The target is a bacterial ABM domain-containing protein, or possibly one domain of it. The binder, a nanobody, meets it at a site formed by helices, strands and adjoining loops.

Target sequence: MIERHVTFNVIPGKEKDFETLFKEEYSIAMSRQPGFGSVTLLKEHEKEAVYQMVIRFQSLETAAAWRDPADQKALSPKIKALYKESTVQVYEVITQKIAS

Starting nanobody: QVQLQESGGGLVQPGGSLRLSCAASGSISSNNLMGWYRQTPGNQRELVATILRGGRAEYADSLKGRFTISRENAENTVYLQMNSLKPEDTAIYYCKYVEFLPFDENIEYWGQGTQVTVSS

Modelled complex:
């Protein structure tokens, strides 16, 4: 299991648009990709307009081959219009404990 | 802006071994994945193995145990040790380099390919 942690500095005043686009379009499109595991959008609780997208892939190949969904066309430009900067870190999932 | 140079291919008898090398040069990122794919005439390129900078590797299921991927980060070089070679391993082997970007699009680079021929 591989996780991508993407931090976004969203343009002030575009937060609702960013959350809506993620929830209604981008996350749905991502869920159709081979090797998709899960995606979570987090908002930093004290900083204005700081978000983190946590994306889990089943394999290195699927994480490496990740692209905008072919049928969704141009979702990346819509998201790019809503943030100023982004960074990425890539993690191996070593262990996970979920409440039973 | 990444260039890949493959080497180590050639002709080998069934049961033999080869070691492929791929050196990456240019603007090398700290956040990359390297790997090997192979292609036979009339078919799409298929995964052989991939490896993260930290050493986490993954293999095509059918090749696990015969092939070993490794990398030397100081030289930005990936290796594929191929043992117990069979005629069906005859293919062009391509090095792949992937740069992880802050959002979903990754950048892919491919080598020119190196021929591996396993003949009876």
């Amino acid at each position: 299991m591989i996780e991508r942690h993407v931090t976004f500095n969203v343009i002030p005043g575009k937060e609702k648009d960013f959350e809506t686009l993620f929830k209604e379009e981008y996350s749905i499109a991502m869920s159709r990709q081979p090797g998709f595991g899960s995606v979570t959008l987090l908002k930093e609780h004290e900083k204005e307009a700081v978000y983190q997208m946590v994306i889990r892939f089943q394999s290195l190949e699927t994480a490496a081959a990740w692209r905008d969904p072919a049928d969704q066309k141009a979702l990346s430009p819509k998201i790019k219009a809503l943030y100023k900067e982004s960074t990425v870190q890539v993690y191996e999932v070593i262990t996970q404990k979920i409440a039973s | 802006q990444v260039q890949l140079q493959e080497s180590g291919g050639g002709l080998v008898q069934p049961g033999g071994s080869l070691r492929l090398s791929c050196a990456a040069s240019g603007s090398i990122s700290s956040n990359n994945l390297m790997g090997w794919y192979r292609q036979t005439p009339g078919n799409q390129r298929e995964l052989v193995a991939t490896i993260l900078r930290g050493g986490r590797a993954e293999y095509a299921d059918s090749l696990k145990g015969r092939f070993t991927i490794s990398r030397e980060n100081a030289e930005n070089t990936v290796y594929l040790q191929m043992n117990s070679l069979k005629p069906e391993d005859t293919a062009i082997y391509y090095c792949k380099y992937v740069e992880f970007l802050p959002f979903d699009e990754n950048i892919e680079y491919w080598g020119q390919g190196t021929q591996v021929t396993v003949s009876s």

All structures and binding effects here are computed, not measured. Numbering is sequential along each chain, with no antibody scheme. Each trial alters the template, the best binder so far.

Trial 1 is Phe100→Ile in CDR3, where the ring rests on the target's Ala64 and Val90. The binder is expected to bind less tightly. Isoleucine keeps Val90 but loses Ala64, and binder Asn106 loses hydrogen bonds, suggesting that the ring helps seat the loop.

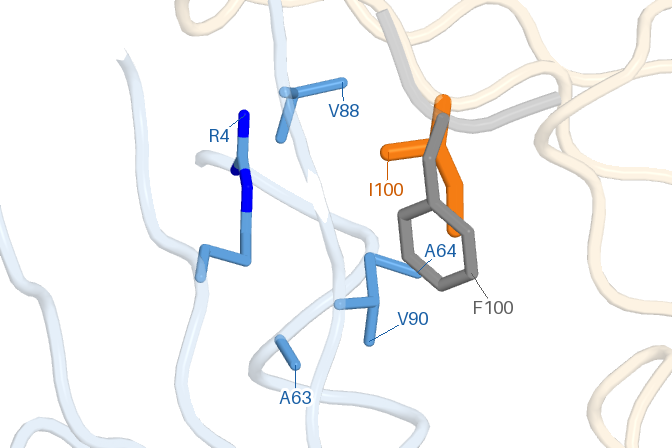
Phe100→Ile near target Ala64 and Val90, with the old side chain gray, the new one orange and target residues blue. Dashes in these pictures mark polar contacts in a single prediction; the text counts only contacts that most of the models share.

Trial 2 is Glu58→Leu/Val98→Phe/Pro102→Tyr/Glu105→Lys. Glu58, in CDR2, contacts target Ser59 and hydrogen-bonds to the Leu60 backbone. In CDR3, Val98 touches target Ala64, Pro102 lies along Ser86 to Val88, and Glu105 grazes Trp66 and Asp68. Predicted affinity trails the template's by far. No reliable binding arrangement emerges, so the cause cannot be singled out.

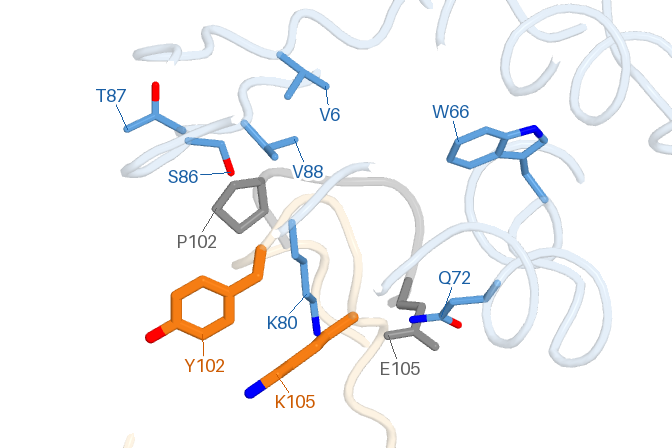
Pro102→Tyr/Glu105→Lys near target Trp66, Lys80 and Ser86 to Val88.

Trial 3, Phe100→Leu, again replaces the ring against target Ala64 and Val90. The modelled hold is looser. Leucine keeps both partners, while binder Phe103 trades target Lys80 for Met53. A flat ring may fit this surface better than a branched chain.

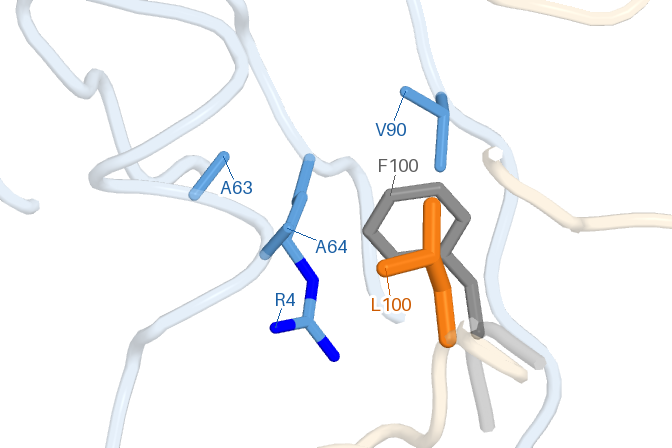
Phe100→Leu near target Ala64 and Val90.

Trial 4 is Asn31→Met/Glu58→Gln/Phe103→Asp/Asp104→Trp. Asn31, in CDR1, brushes target Val88 to Val90, Glu58 bonds to the Leu60 backbone, Phe103 leans on Ser76 and Lys80, and Asp104 skims Trp66. The set yields a much looser predicted binder, which cannot be placed with confidence. Exchanging the Phe103 ring for a charge is one possible cause.

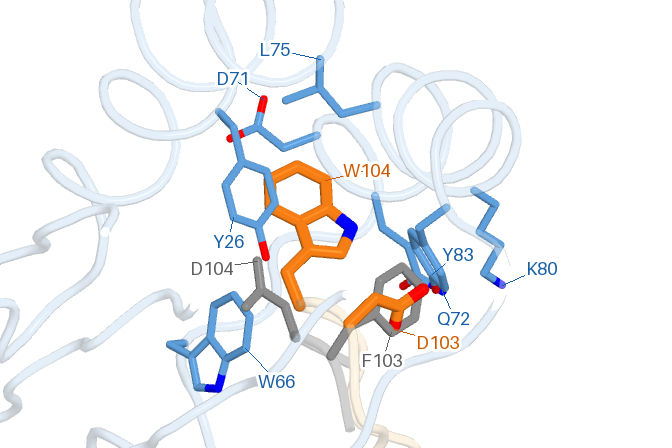
Phe103→Asp/Asp104→Trp near target Tyr26, Trp66, Lys80 and Tyr83.

Trial 5 is Asn31→Ser/Leu52→Thr/Phe100→His/Asp104→Lys. Leu52, in CDR2, touches target Leu60 and Phe100 covers Ala64 and Val90, while Asn31 and Asp104 make only glancing contact. Computed affinity decreases sharply, and the binding position becomes uncertain. Making hydrophobic contact residues more polar may contribute.

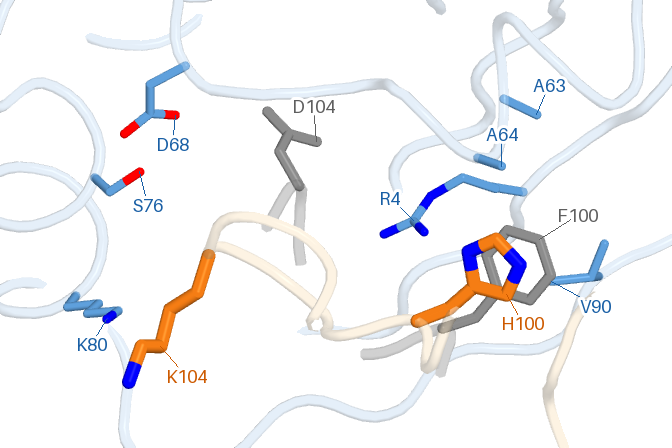
Phe100→His/Asp104→Lys, laid onto the template's pose, near target Ala64, Lys80 and Val90.

Trial 6, Asn106→Lys, replaces a CDR3 residue that hydrogen-bonds to target Arg4 and the backbone of Ala63 and Ala64. The predicted effect is about neutral. Lysine only skims the target, but new hydrogen bonds, from binder Tyr37 to target Glu61 and from the binder's Asp104 backbone to target Arg67, may compensate.

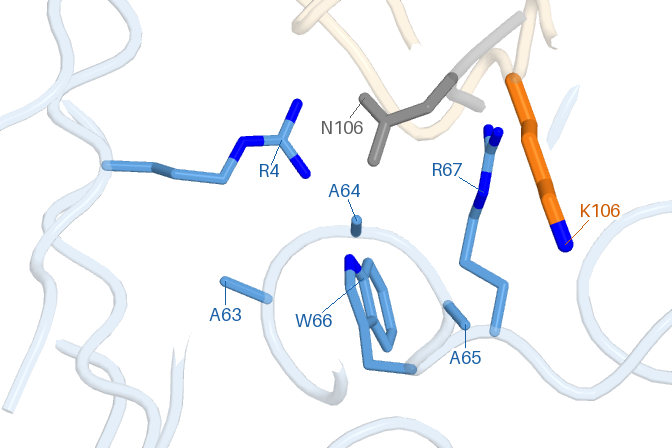
Asn106→Lys near target Arg4 and Ala63 to Arg67.

Trial 7 is Leu33→Ile/Leu101→Trp. Leu33, in CDR1, sits against target Leu60 and Ala64, and the Leu101 backbone bonds to target Arg4. Binding is expected to be less tight. Trp101 keeps that bond, but Ile33 loses Leu60 and binder Asn106 lets go of Arg4. Either substitution could be responsible.

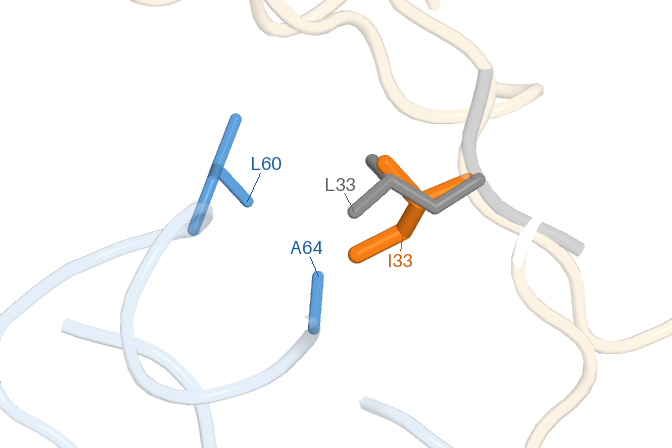
Leu33→Ile near target Leu60 and Ala64.

Trial 8, Phe100→Lys, swaps the ring on target Ala64 and Val90 for a charged chain. Predicted affinity falls far below the template's, and no dependable complex forms in the model. This hydrophobic patch probably cannot repay the cost of stripping water from a charge.

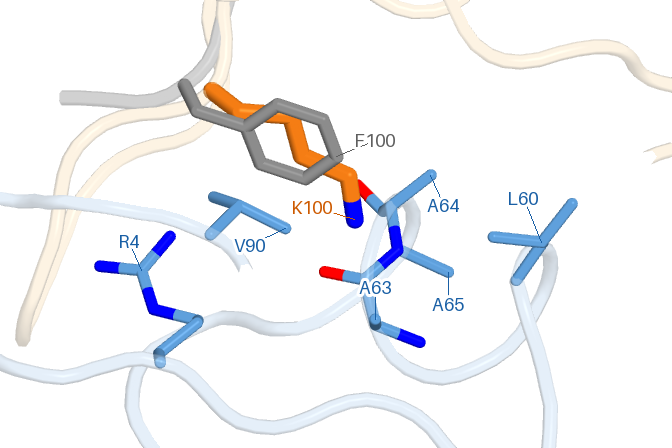
Phe100→Lys, laid onto the template's pose, near target Ala64 and Val90.

Trial 9 is Glu58→Phe/Pro102→Leu, replacing the hydrogen-bond partner of target Leu60 and the proline along target Ser86 to Val88. The modelled hold is much looser, with no settled orientation. Phenylalanine cannot make the glutamate's bond, and leucine may crowd the strand, but these effects are not separated.

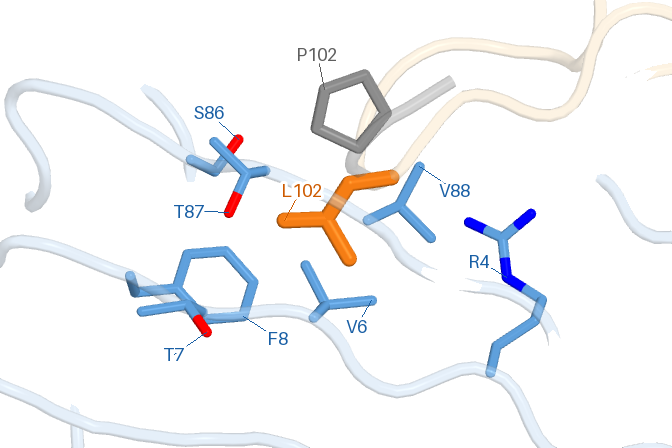
Pro102→Leu, laid onto the template's pose, near target Val6 and Ser86 to Val88.

Trial 10, Arg56→Tyr, replaces a CDR2 residue that forms a salt bridge with target Glu92. It yields a tighter predicted binder and becomes the template. Tyrosine stays against Glu92 and also reaches target Ile2 and Leu60, while binder Tyr37 bonds to target Glu61. Covering hydrophobic surface apparently outweighs the lost charge pair.

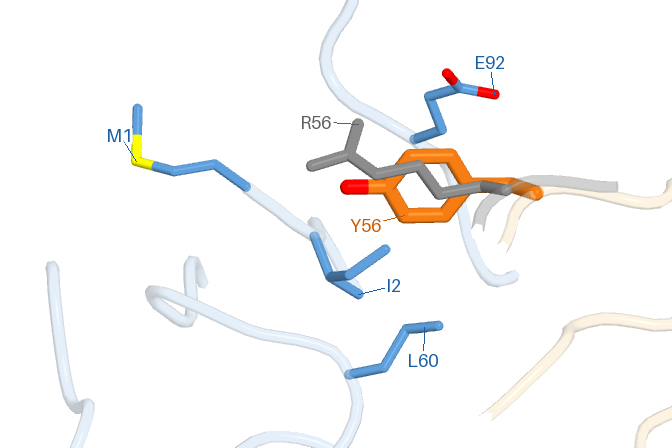
Arg56→Tyr near target Ile2, Leu60 and Glu92.

Trial 11, Leu101→Ala, shortens a residue whose backbone bonds to target Arg4. Computed affinity decreases. That bond survives, though binder Asn106 loses its own to Arg4. The contacts explain little, but a longer side chain may help shape the loop.

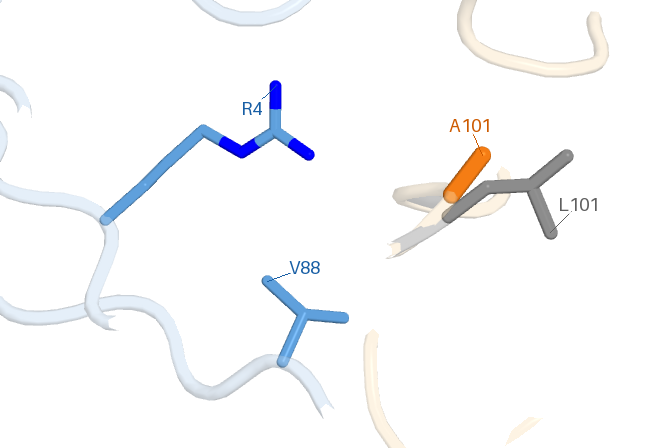
Leu101→Ala near target Arg4 and Val88.

Trial 12 is Leu101→Arg/Asn106→Asp. Both old residues bond to target Arg4, and Asn106 also to the target's Ala63 and Ala64 backbone. The predicted effect is favorable, and the pair is carried forward. Arg101 keeps the backbone bond, while Asp106 forms a salt bridge with Arg4 and contacts target Arg67. An acid plausibly suits these arginines, though neither substitution is tested alone.

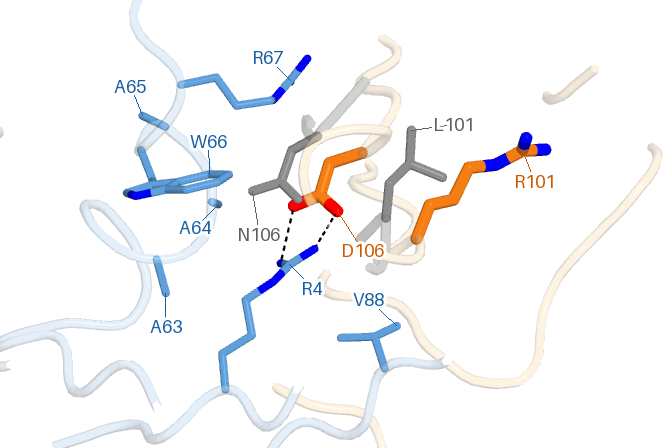
Leu101→Arg/Asn106→Asp near target Arg4, Arg67 and Val88.

Trial 13 is Asn31→Asp/Arg53→Ile/Glu99→Lys/Pro102→Gly. Asn31 grazes target Val88 and Val90, Arg53 and Glu99 have no lasting contact, and Pro102 lies on target Ser86 and Thr87. The binder is expected to bind more tightly, and all four enter the template. Among them, only Gly102 holds a steady contact, a backbone hydrogen bond to target Arg4. Binder Phe103 leaves target Ser76, gains Tyr83 and bonds through its backbone to Ser86. Glycine's flexibility may let the loop settle, although the gain belongs to the whole set.

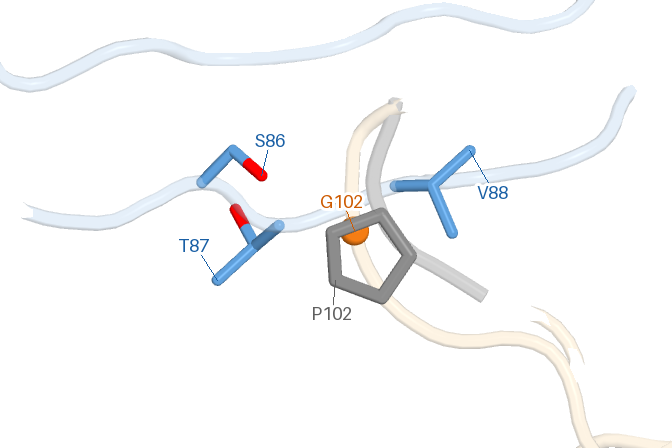
Pro102→Gly near target Ser86, Thr87 and Val88.

Trial 14 is Phe100→Leu/Arg101→Phe/Gly102→Tyr/Phe103→Tyr. Phe100 touches target Val90, Arg101 brushes Arg4, Thr87 and Val88, and Gly102 bonds to Arg4. Phe103 sits in a pocket of target Phe8, Tyr26, Met53, Ile79 and Tyr83. Predicted affinity trails the template's by far, with no trustworthy placement. Bulk at 102 or a hydroxyl in the pocket might disrupt the fit.

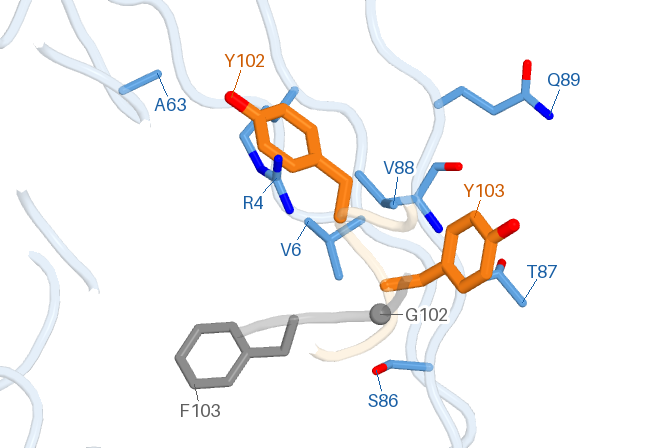
Gly102→Tyr/Phe103→Tyr, laid onto the template's pose, near target Arg4, Val6 and Ser86 to Gln89.

Trial 15, Tyr56→Gly, removes the ring lying on target Ile2, Leu60 and Glu92. The modelled hold is looser. Glycine offers only a backbone hydrogen bond to Glu92, supporting the inference that the ring's packing matters.

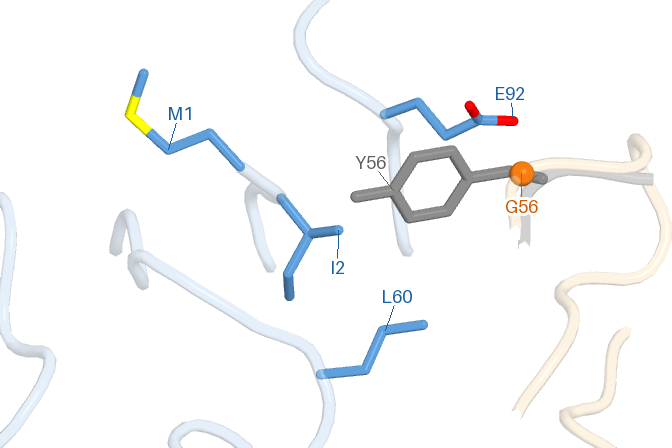
Tyr56→Gly near target Ile2, Leu60 and Glu92.

Trial 16 is Leu52→Tyr/Phe100→Leu/Phe103→Ser/Asp106→Thr. Leu52 touches target Leu60 and Val90, Phe100 touches Val90, Phe103 fills the pocket, and Asp106 pairs with Arg4 and Arg67. The set yields a far looser predicted binder whose position is unresolved. Emptying the pocket and removing the acid could both contribute.

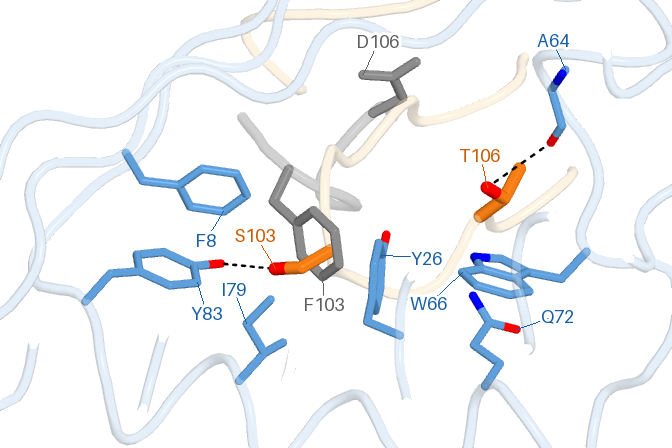
Phe103→Ser/Asp106→Thr near target Phe8, Tyr26, Ile79 and Tyr83.

Trial 17 is Phe100→Leu alone, where the ring now rests on target Val90. Computed affinity decreases. Leucine still touches Val90, so the contacts do not explain the loss. The drop is smaller than in trials 14 and 16, implicating their other substitutions too.

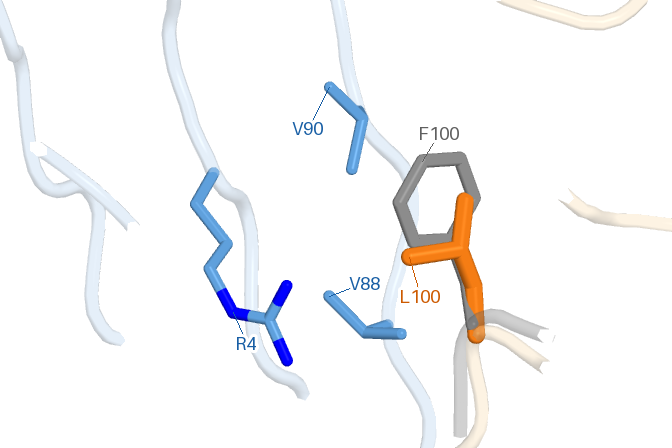
Phe100→Leu near target Arg4, Val88 and Val90.

The best design is that of trial 13, carrying Asn31→Asp/Arg53→Ile/Arg56→Tyr/Glu99→Lys/Leu101→Arg/Pro102→Gly/Asn106→Asp. It is predicted to bind far more tightly than the starting nanobody, with a confidently modelled interface.

Final nanobody: QVQLQESGGGLVQPGGSLRLSCAASGSISSDNLMGWYRQTPGNQRELVATILIGGYAEYADSLKGRFTISRENAENTVYLQMNSLKPEDTAIYYCKYVKFRGFDEDIEYWGQGTQVTVSS

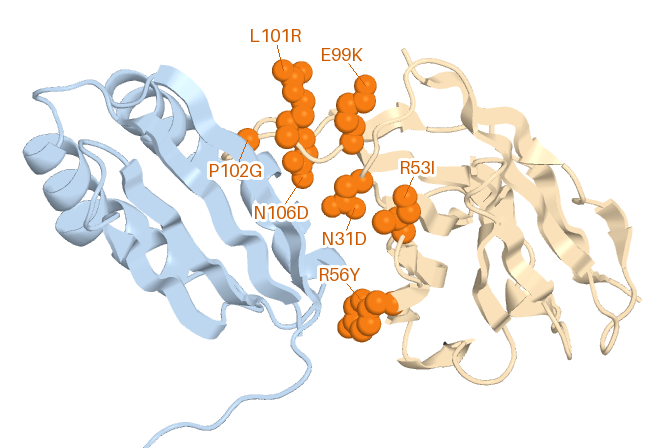
The final complex, with the target pale blue, the binder pale orange and side chains that differ from the start as orange spheres.

Against this target, the predictions favor aromatic rings on hydrophobic surfaces: binder Tyr56 over target Ile2 and Leu60, and binder Phe100 on target Val90. These have the clearest support, from single substitutions. The best model also seats binder Phe103 in the pocket around target Phe8 and Tyr83, beside a small, flexible Gly102. Acids face the target's basic residues, with binder Asp106 at Arg4 and Arg67, Glu108 at Arg67 and Asp104 at Lys80. Binder Leu52 and Glu58 hold target Leu60, while framework Tyr37 and Leu47 meet target Glu61.

The predictions disfavor branched or charged side chains at binder position 100, glycine at 56 and alanine at 101. Bulk at 102, polar groups at 103 and replacing Glu58 also look risky, though they appear only in combinations.